Changing a nanobody against a putative pterin-4-alpha-carbinolamine dehydratase

The target is a putative pterin-4-alpha-carbinolamine dehydratase from Halomonas: MADHETSPSQAAEPMTLEACMKEAEALPEWQIIDRDGIMKLTRRFTFSDFAQALAFTQRVGDLAEQANHHPKITTQWGEARVTWWSHDKGGLCHDDFTLAARTDEVAK

The starting nanobody, numbered sequentially along its chain: QVQLQESGGGLVQAGGSLRLSCAASGYSISDFIMGWYRQAPGKEREFVAAILGERITSYADSVKGRFTISRDNAKNTVYLQMNSLKPEDTAVYYCAAQGISLGSGFYWGQGTQVTVSS

Predicted complex (target, then binder):
Amino acid sequence: MADHETSPSQAAEPMTLEACMKEAEALPEWQIIDRDGIMKLTRRFTFSDFAQALAFTQRVGDLAEQANHHPKITTQWGEARVTWWSHDKGGLCHDDFTLAARTDEVAK
Amino acid sequence: QVQLQESGGGLVQAGGSLRLSCAASGYSISDFIMGWYRQAPGKEREFVAAILGERITSYADSVKGRFTISRDNAKNTVYLQMNSLKPEDTAVYYCAAQGISLGSGFYWGQGTQVTVSS
């Protein structure tokens, strides 16, 4: 069966919902959501206190700066929620899924 | 746990129309991805359509322009309107819901048979 081969790093348009669903199979704790017609990829991380949540937030911030691609991060006592999307594309691109996977790595 | 029940399948002549329904229970489906897949005898289950929210949709190329997925959150139900049916649309159609955790796979209904005669 022929795949819908697209080079995500060279695509100007956001991914289709079907493509996002396939990419998300590797990201068991992330959720695809719709916010005002924009697909976003979000996950809640839990910690024992605020200091650990804040330290995690800094690590994700460092990741975002290195990638020049930035998520929304909400941090509170014992919790951080990280949400990736491609603002300039109005949805999700392959890089959002790559960075979600890397976010999981810096959580541990 | 999400439970899904399909209805609306049946026998229809080529060129005809059917509307499939999938009633969900156990969760509100309003924020989850709902979808339709189908499996013809001797073939693998294939994607037909999916909807996220009210308006973000995706369709298999083979059904674009003929099938429309929609959602009624008040009834916790997803629909597949199938127009201009062809014999190659004959299959068991499955409703699917992407669960709270994406890696837990999809919740599946039992399926409803659609048969399109020429």

Every structure here is predicted, and every verdict on binding is computed from those structures rather than measured.

1. Q: Before we order Phe32Gln with Ser58Arg, do we expect binding to suffer? A: Yes, predicted binding suffers greatly, and no reliable complex emerges. In the starting binder, Phe32 in CDR1 only grazes target Gln31, while Ser58 in CDR2 sits against target Leu17 and Glu18 and hydrogen-bonds to the Glu18 backbone. Arginine may be too long for that spot, though neither change is tested alone.

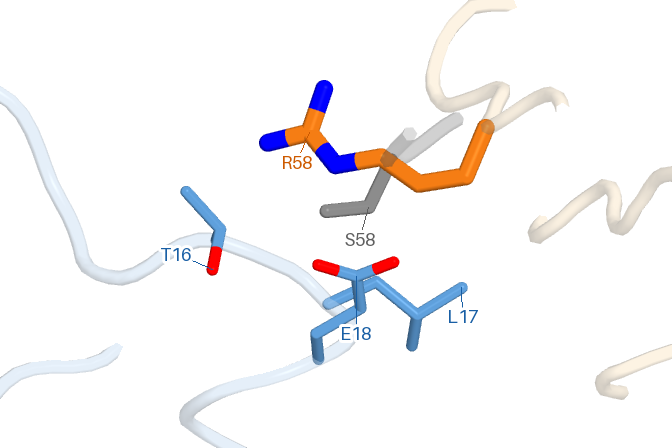
Ser58Arg beside target Thr16, Leu17 and Glu18, with the old side chain gray, the new one orange and target residues blue. The close-ups each come from a single predicted structure, whose polar contacts are dashed; the discussion ignores those that don't recur across predictions.

2. Q: Is the combination of Phe32Tyr, Gly53Asp, Ile56Leu and Gly103Arg beneficial, detrimental or neutral? A: Strongly detrimental in prediction, again without a trustworthy pose. Ile56 in CDR2 had covered target Leu17, Asp34, Gly37 and Met39, and Gly103 in CDR3 had a backbone hydrogen bond with target Pro28. Aspartate at 53 might also repel nearby target Asp34, but the cause cannot be singled out.

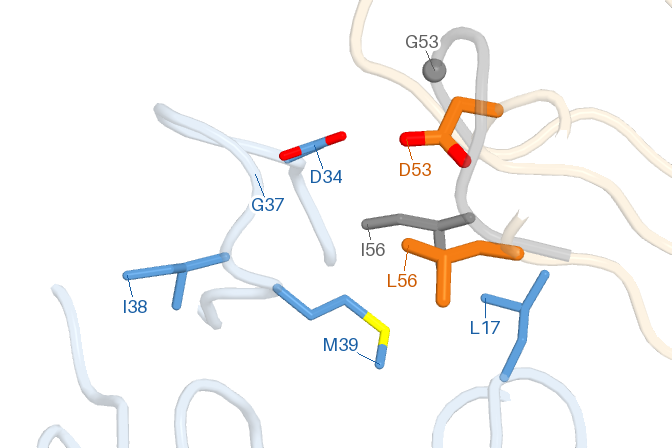
Ile56Leu and Gly53Asp near target Leu17, Asp34, Gly37 and Met39.

3. Q: Do Leu52Ile and Leu102Ile hurt binding? A: No, predicted binding is essentially unchanged. Ile52 in CDR2 keeps leucine's contacts with target Leu17, Ile33, Asp34 and Met39 and adds Ile32, so this largely hydrophobic patch seems to accept either shape. Ile102 in CDR3 reaches target Ala24 and Trp30, while binder Ile56 loses target Asp34. The starting design stays.

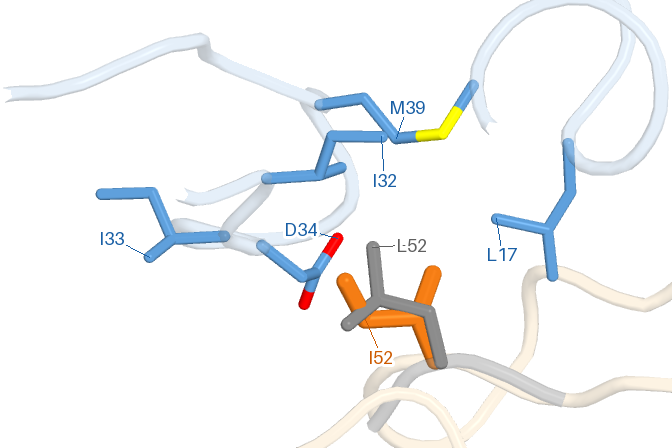
Leu52Ile among target Leu17, Ile32, Ile33, Asp34 and Met39.

4. Q: Would ordering Asp31Asn, Phe32Val, Ile100Ala and Gly105Ala together cost us binding? A: No, they are predicted to help, and this becomes the best design so far. The contacts do little to explain it. Binder positions 31, 32 and 100 only brush target Gln31, before and after, and Ala105 gains just a faint touch on target Pro28. Removing a negative charge near an acidic target might contribute.

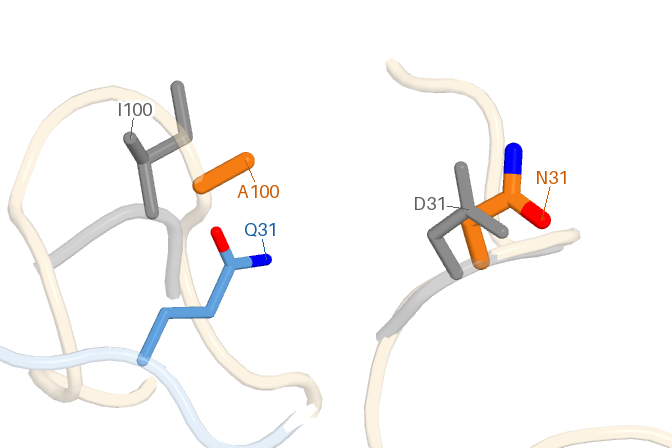
Asp31Asn and Ile100Ala near target Gln31.

5. Q: Which label fits Val32Leu with Ile56Ser: beneficial, detrimental or neutral? A: Detrimental, by a large predicted margin. Ser56 makes hydrogen bonds to target Asp34 but gives up isoleucine's contacts with target Leu17 and Gly37, and Leu32 loses its light touch on the target. The new polar bonds may be poor payment for lost hydrophobic cover.

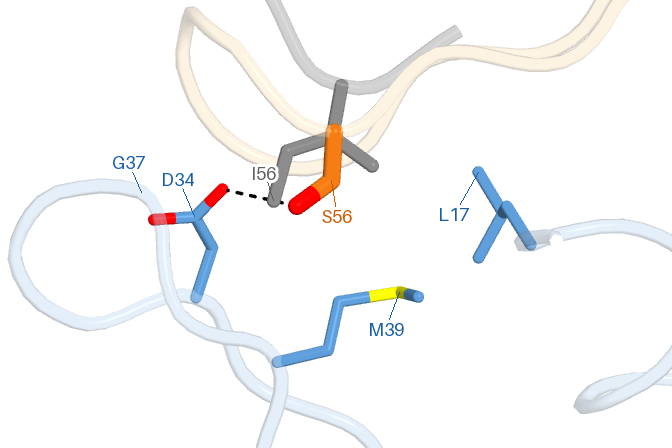
Ile56Ser beside target Leu17, Asp34, Gly37 and Met39.

6. Q: Do Ser58Thr and Tyr59Asn weaken binding? A: Yes, predicted binding falls sharply. Thr58 rests against target Leu17 and Glu18 but lacks serine's hydrogen bond to the Glu18 backbone. Asn59 drops tyrosine's slight contact with that residue, and binder Ala50 loses target Leu17. Even an extra methyl at 58 may spoil the fit, although the change at 59 could share the blame.

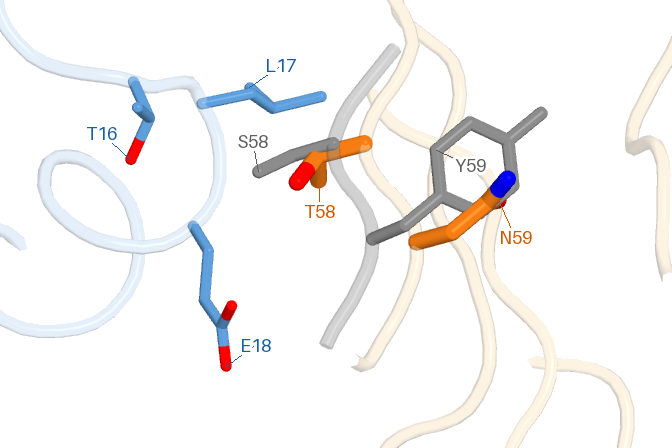
Ser58Thr and Tyr59Asn by target Thr16, Leu17 and Glu18.

7. Q: Before Ile56Asn and Ala105Lys go on the order sheet, should we expect harm? A: Yes, predicted binding suffers. Like serine, Asn56 hydrogen-bonds to target Asp34 and keeps Met39 while letting go of Leu17 and Gly37. Lys105 finds no lasting partner. The pattern again suggests that position 56 needs to reach target Leu17.

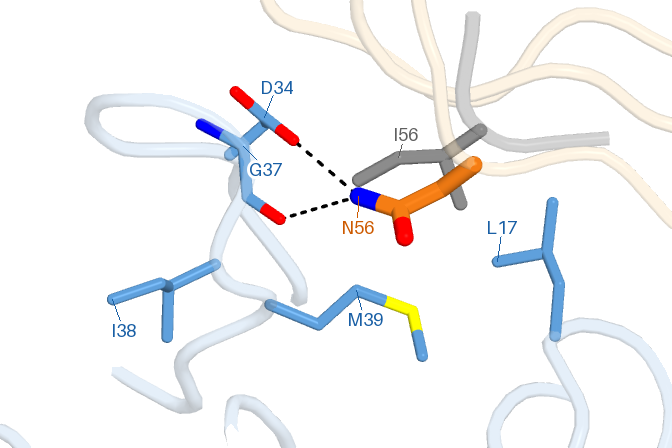
Ile56Asn near target Leu17, Asp34, Gly37 and Met39.

8. Q: Are Leu102Asp and Ser104Arg together beneficial, detrimental or neutral? A: Beneficial in prediction, and both are carried forward. Arg104 gives up serine's hydrogen bonds to the backbone of target Ala24, Leu27 and Pro28, and Asp102 only skims the target's Pro28 loop. Elsewhere, binder Gln98 bonds to the backbone of target Ile32, the Gly99 backbone bonds to target Gln31, and binder Tyr37 meets target Met21. The gain may come from CDR3 settling along the target's strand.

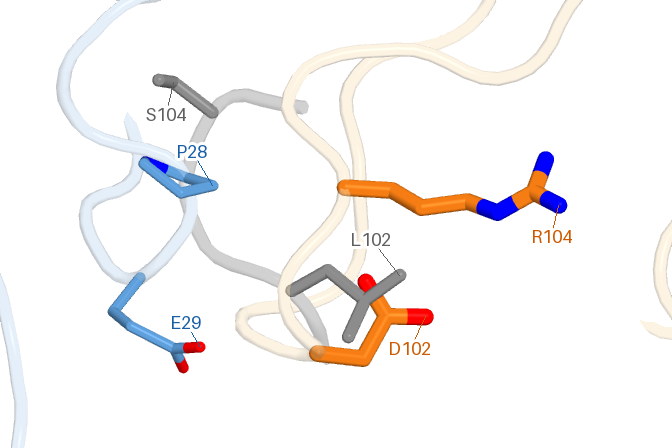
Ser104Arg and Leu102Asp near target Pro28 and Glu29, with the old binder laid onto the new pose.

9. Q: Do Ile33Ala and Gly99Leu hurt binding? A: No, they are predicted to help, giving a new best design so far. Binder Ala33 keeps target Met21 but surrenders Leu17 and Ile32, and Leu99 loses glycine's backbone bond to target Gln31. In exchange, binder Asn31 reaches target Ile33 and bonds to the Asp34 backbone, while binder Gln98 meets target Ala24. A smaller residue at 33 plausibly lets its neighbors draw closer, though it is not tested alone.

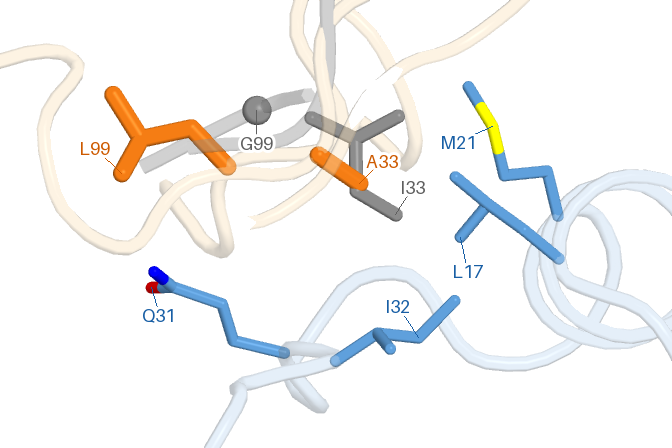
Ile33Ala and Gly99Leu with target Leu17, Met21, Gln31 and Ile32.

10. Q: If we order Asn31Leu, Leu52Phe, Ser58Asp and Ala105Leu together, should we expect weaker binding? A: Yes, far weaker in prediction, with no dependable pose. Leucine cannot make Asn31's side-chain bond to the target Asp34 backbone. Aspartate brings negative charge toward target Glu18, where Ser58 had bonded to the backbone of both Leu17 and Glu18. Positions 52 and 105 gain bulk where they already touch the target, so there are several suspects.

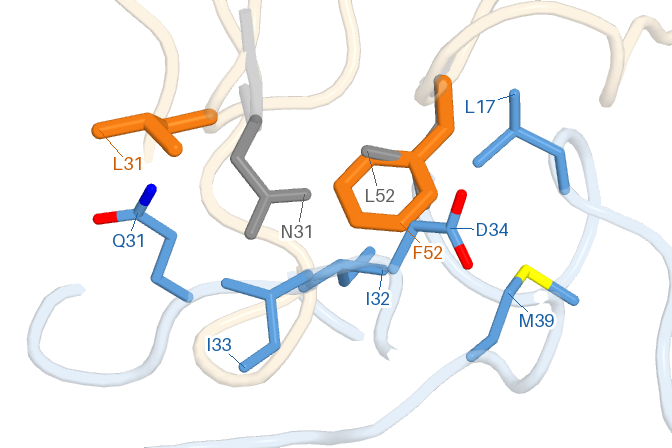
Asn31Leu and Leu52Phe near target Leu17, Ile33, Asp34 and Met39, with the variant laid onto the earlier design's pose.

11. Q: How would you label Leu52Ile with Ala100Ser: beneficial, detrimental or neutral? A: Neutral in prediction, so neither is kept. Ile52 again adds target Ile32 to leucine's contacts. Ser100 holds on to target Glu29 and Trp30, trading alanine's contact with Gln31 for a hydrogen bond to the Glu29 backbone. Either small side chain seems to suit this loop.

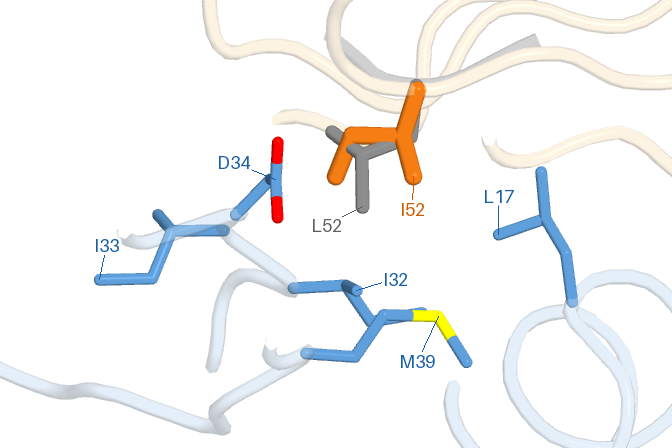
Leu52Ile against target Leu17, Ile32, Ile33, Asp34 and Met39.

12. Q: Do Leu52Phe and Tyr59His hurt binding? A: Yes, predicted binding is weaker. Phe52 touches the same target residues as isoleucine did, and His59 grazes target Glu18 as tyrosine did. However, binder Asn31 loses its hold on target Ile33 and the Asp34 backbone, and binder Ile56 loses Asp34 too. The bulky ring may push its neighbors away.

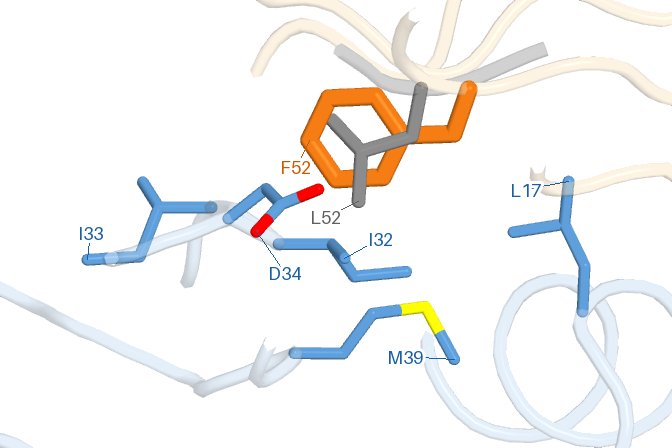
Leu52Phe among target Leu17, Ile32, Ile33, Asp34 and Met39.

13. Q: Before we order Asn31Lys, Ile56Leu, Gln98Leu and Ser101Trp, do we expect them to do damage? A: Yes, predicted binding suffers badly. Lys31 loses the bond to target Asp34, and Leu56 retains only target Met39. Leu98 lies against target Met21, Ala24 and Ile32 but cannot make glutamine's bonds to the backbone of Trp30 and Ile32. Trp101 makes no stable contact. Any of these losses could matter.

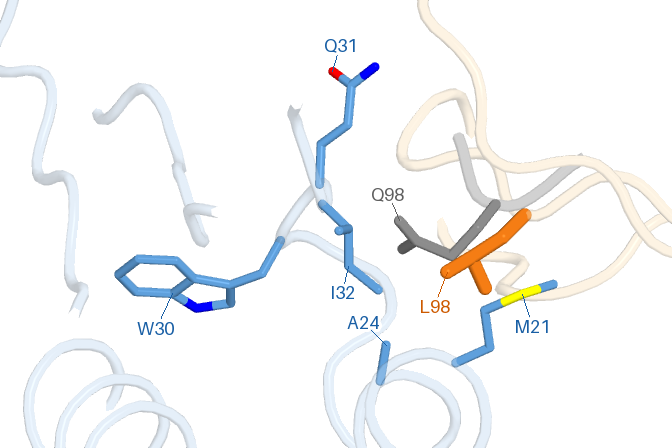
Gln98Leu beside target Met21, Ala24, Trp30, Gln31 and Ile32.

14. Q: Is Gln98Asn with Ala100Gly beneficial, detrimental or neutral? A: Predicted to be neutral, and the best design so far stands. The shorter Asn98 loses target Ala24, Trp30 and Gln31 yet keeps the bond to the Ile32 backbone, which may be the one that counts. Gly100 only skims the loop alanine rested on, while binder Arg104 gains a backbone bond with target Pro28.

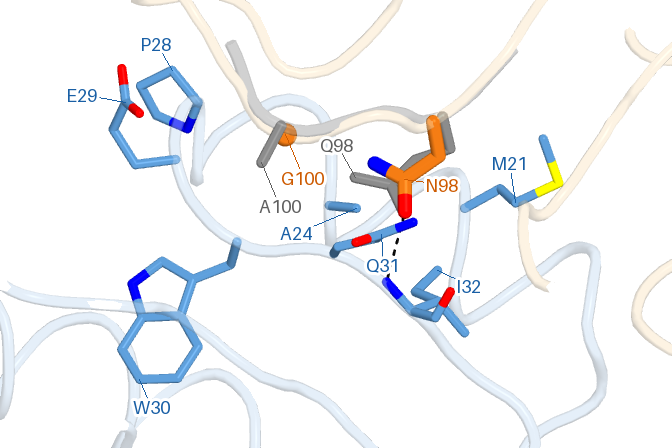
Gln98Asn and Ala100Gly along target Ala24 and Pro28 through Ile32.

15. Q: Do Val32Pro and Ala33Leu weaken binding? A: Yes, severely in prediction. Binder Leu33 adds target Leu17 and Ile32 to its contact with Met21, but binder Asn31 loses target Ile33 and Asp34, and binder Gln98 loses target Ala24. This reverses the gains of candidate 9, suggesting that bulk at 33 props the surfaces apart. Proline could also distort CDR1.

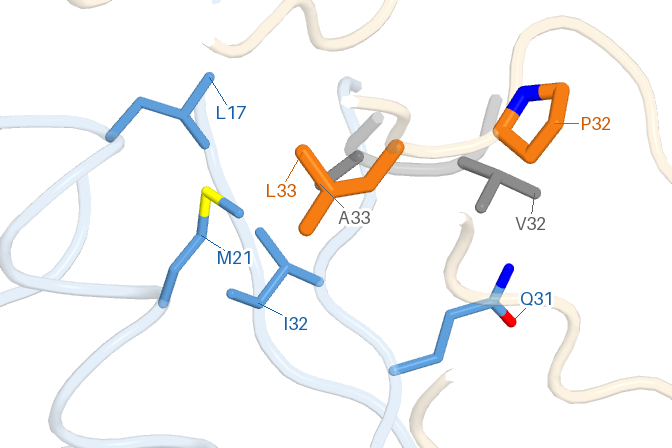
Ala33Leu and Val32Pro near target Leu17, Met21, Gln31 and Ile32.

16. Q: Would an order with Ile51Thr, Leu52Val, Ile56Thr and Gly103Ser set binding back? A: No, it is predicted to be essentially neutral, and is not adopted. Val52 keeps leucine's contacts, and positions 51 and 103 remain peripheral. Thr56 hydrogen-bonds to target Asp34 while still touching Leu17 and Met39. Threonine branches at its beta carbon like isoleucine, which may preserve the Leu17 contact that serine, asparagine and leucine lose.

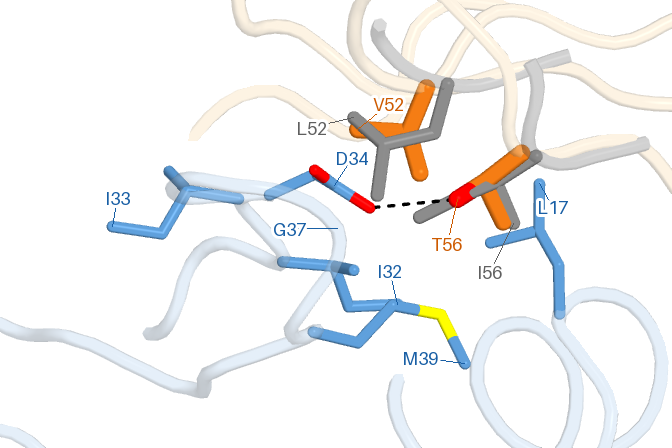
Leu52Val and Ile56Thr with target Leu17, Ile33, Asp34 and Met39.

17. Q: Which label suits Val32Ile with Asp102Ser: beneficial, detrimental or neutral? A: Neutral, by prediction, so nothing is carried forward. Binder Ile32 only brushes target Gln31 and Ile32, and Ser102 just reaches target Glu29, where aspartate had no firm contact. Both seem too marginal to matter much.

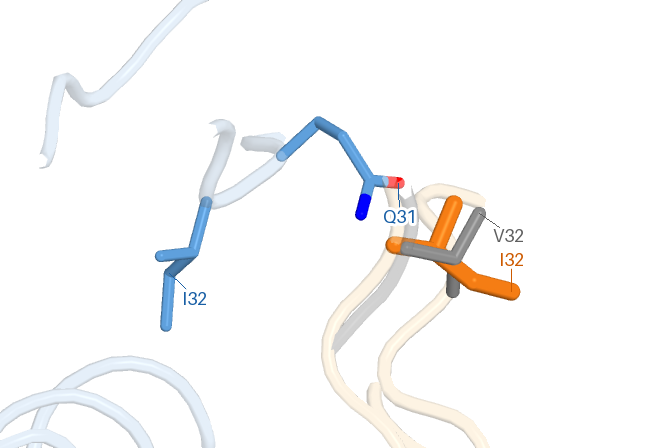
Val32Ile near target Gln31 and Ile32.

18. Q: Do Asn31Asp and Ala33Ile, both starting residues, hurt binding? A: Yes, predicted binding drops steeply. Binder Ile33 regains target Leu17 and Ile32, but Gln98 loses target Ala24 and its bonds to the Trp30 and Ile32 backbone. Asp31 leaves target Ile33 and Asp34, perhaps because it cannot donate asparagine's hydrogen bond and faces a like charge. Once more, bulk at binder position 33 accompanies losses around it.

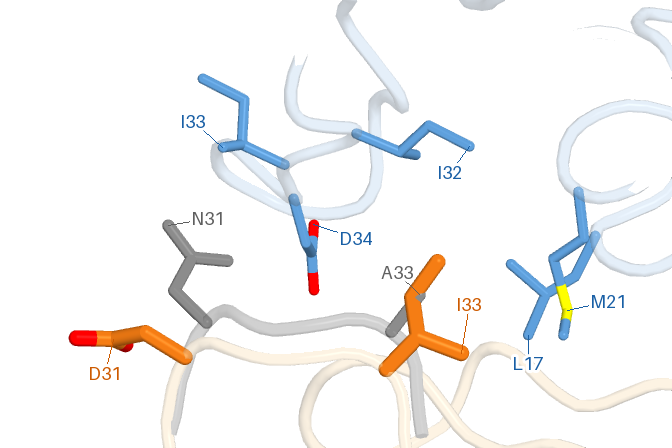
Asn31Asp and Ala33Ile beside target Leu17, Met21, Ile32, Ile33 and Asp34.

19. Q: Before we order Leu99Tyr with Gly103Ile, do we expect binding to suffer? A: No, the prediction is essentially neutral, and neither is kept. Tyr99 grazes target Gln31 as leucine did, Ile103 loses glycine's faint contacts, and binder Ser101 gains a backbone bond with target Pro28. These side chains probably have room because they lie at the interface's edge.

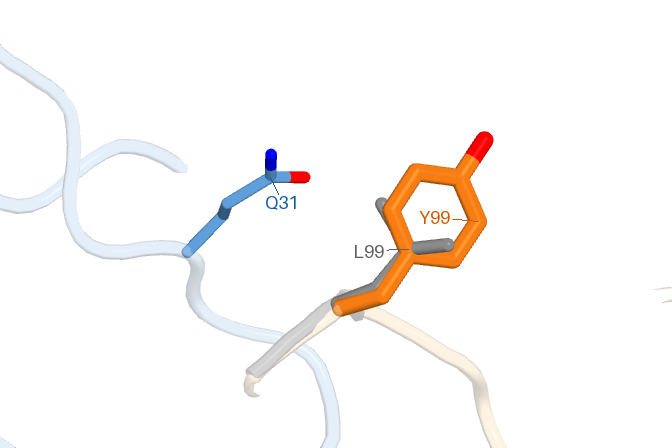
Leu99Tyr near target Gln31.

The best design overall is candidate 9, with a confidently modelled interface and far better predicted binding than the start. It carries Asp31Asn, Phe32Val, Ile33Ala, Gly99Leu, Ile100Ala, Leu102Asp, Ser104Arg and Gly105Ala.

Its sequence is: QVQLQESGGGLVQAGGSLRLSCAASGYSISNVAMGWYRQAPGKEREFVAAILGERITSYADSVKGRFTISRDNAKNTVYLQMNSLKPEDTAVYYCAAQLASDGRAFYWGQGTQVTVSS

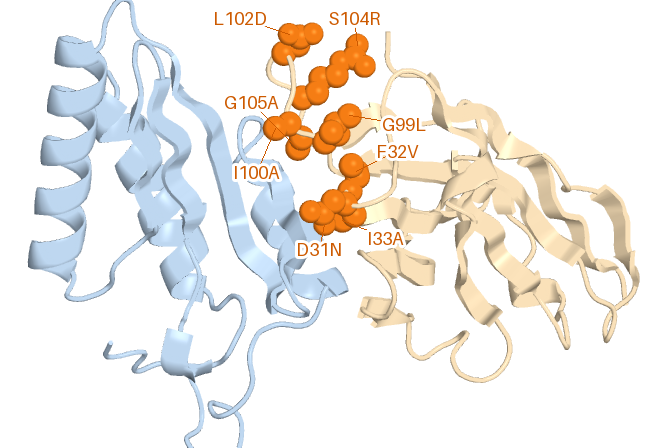
The whole final complex, with the target pale blue, the binder pale orange and side chains that differ from the start as orange spheres.

What does this target want from a binder? Since the changes come in groups, preferences at single positions are inferences. The predictions favor hydrophobic cover over target Leu17, Met21 and Met39, supplied by binder Ala50, Phe106, an aliphatic residue at 52 (leucine, isoleucine or valine) and a beta-branched one at 56 (isoleucine or threonine). Binder Phe47 rests on target Glu18. They also favor side chains that bond to the target's backbone: Ser58 to Leu17 and Glu18, Asn31 to Asp34, and glutamine or asparagine at 98 to Ile32.

Small residues fare best at binder position 33, over target Met21, and suit 100 and 105, beside the target's Pro28 loop. Positions 99, 102 and 103 accept several substitutions. The predictions argue against bulk at 33, an aromatic ring at 52, serine, asparagine or leucine at 56, and trading away the backbone bonds at 31, 58 and 98, even for extra hydrophobic contact.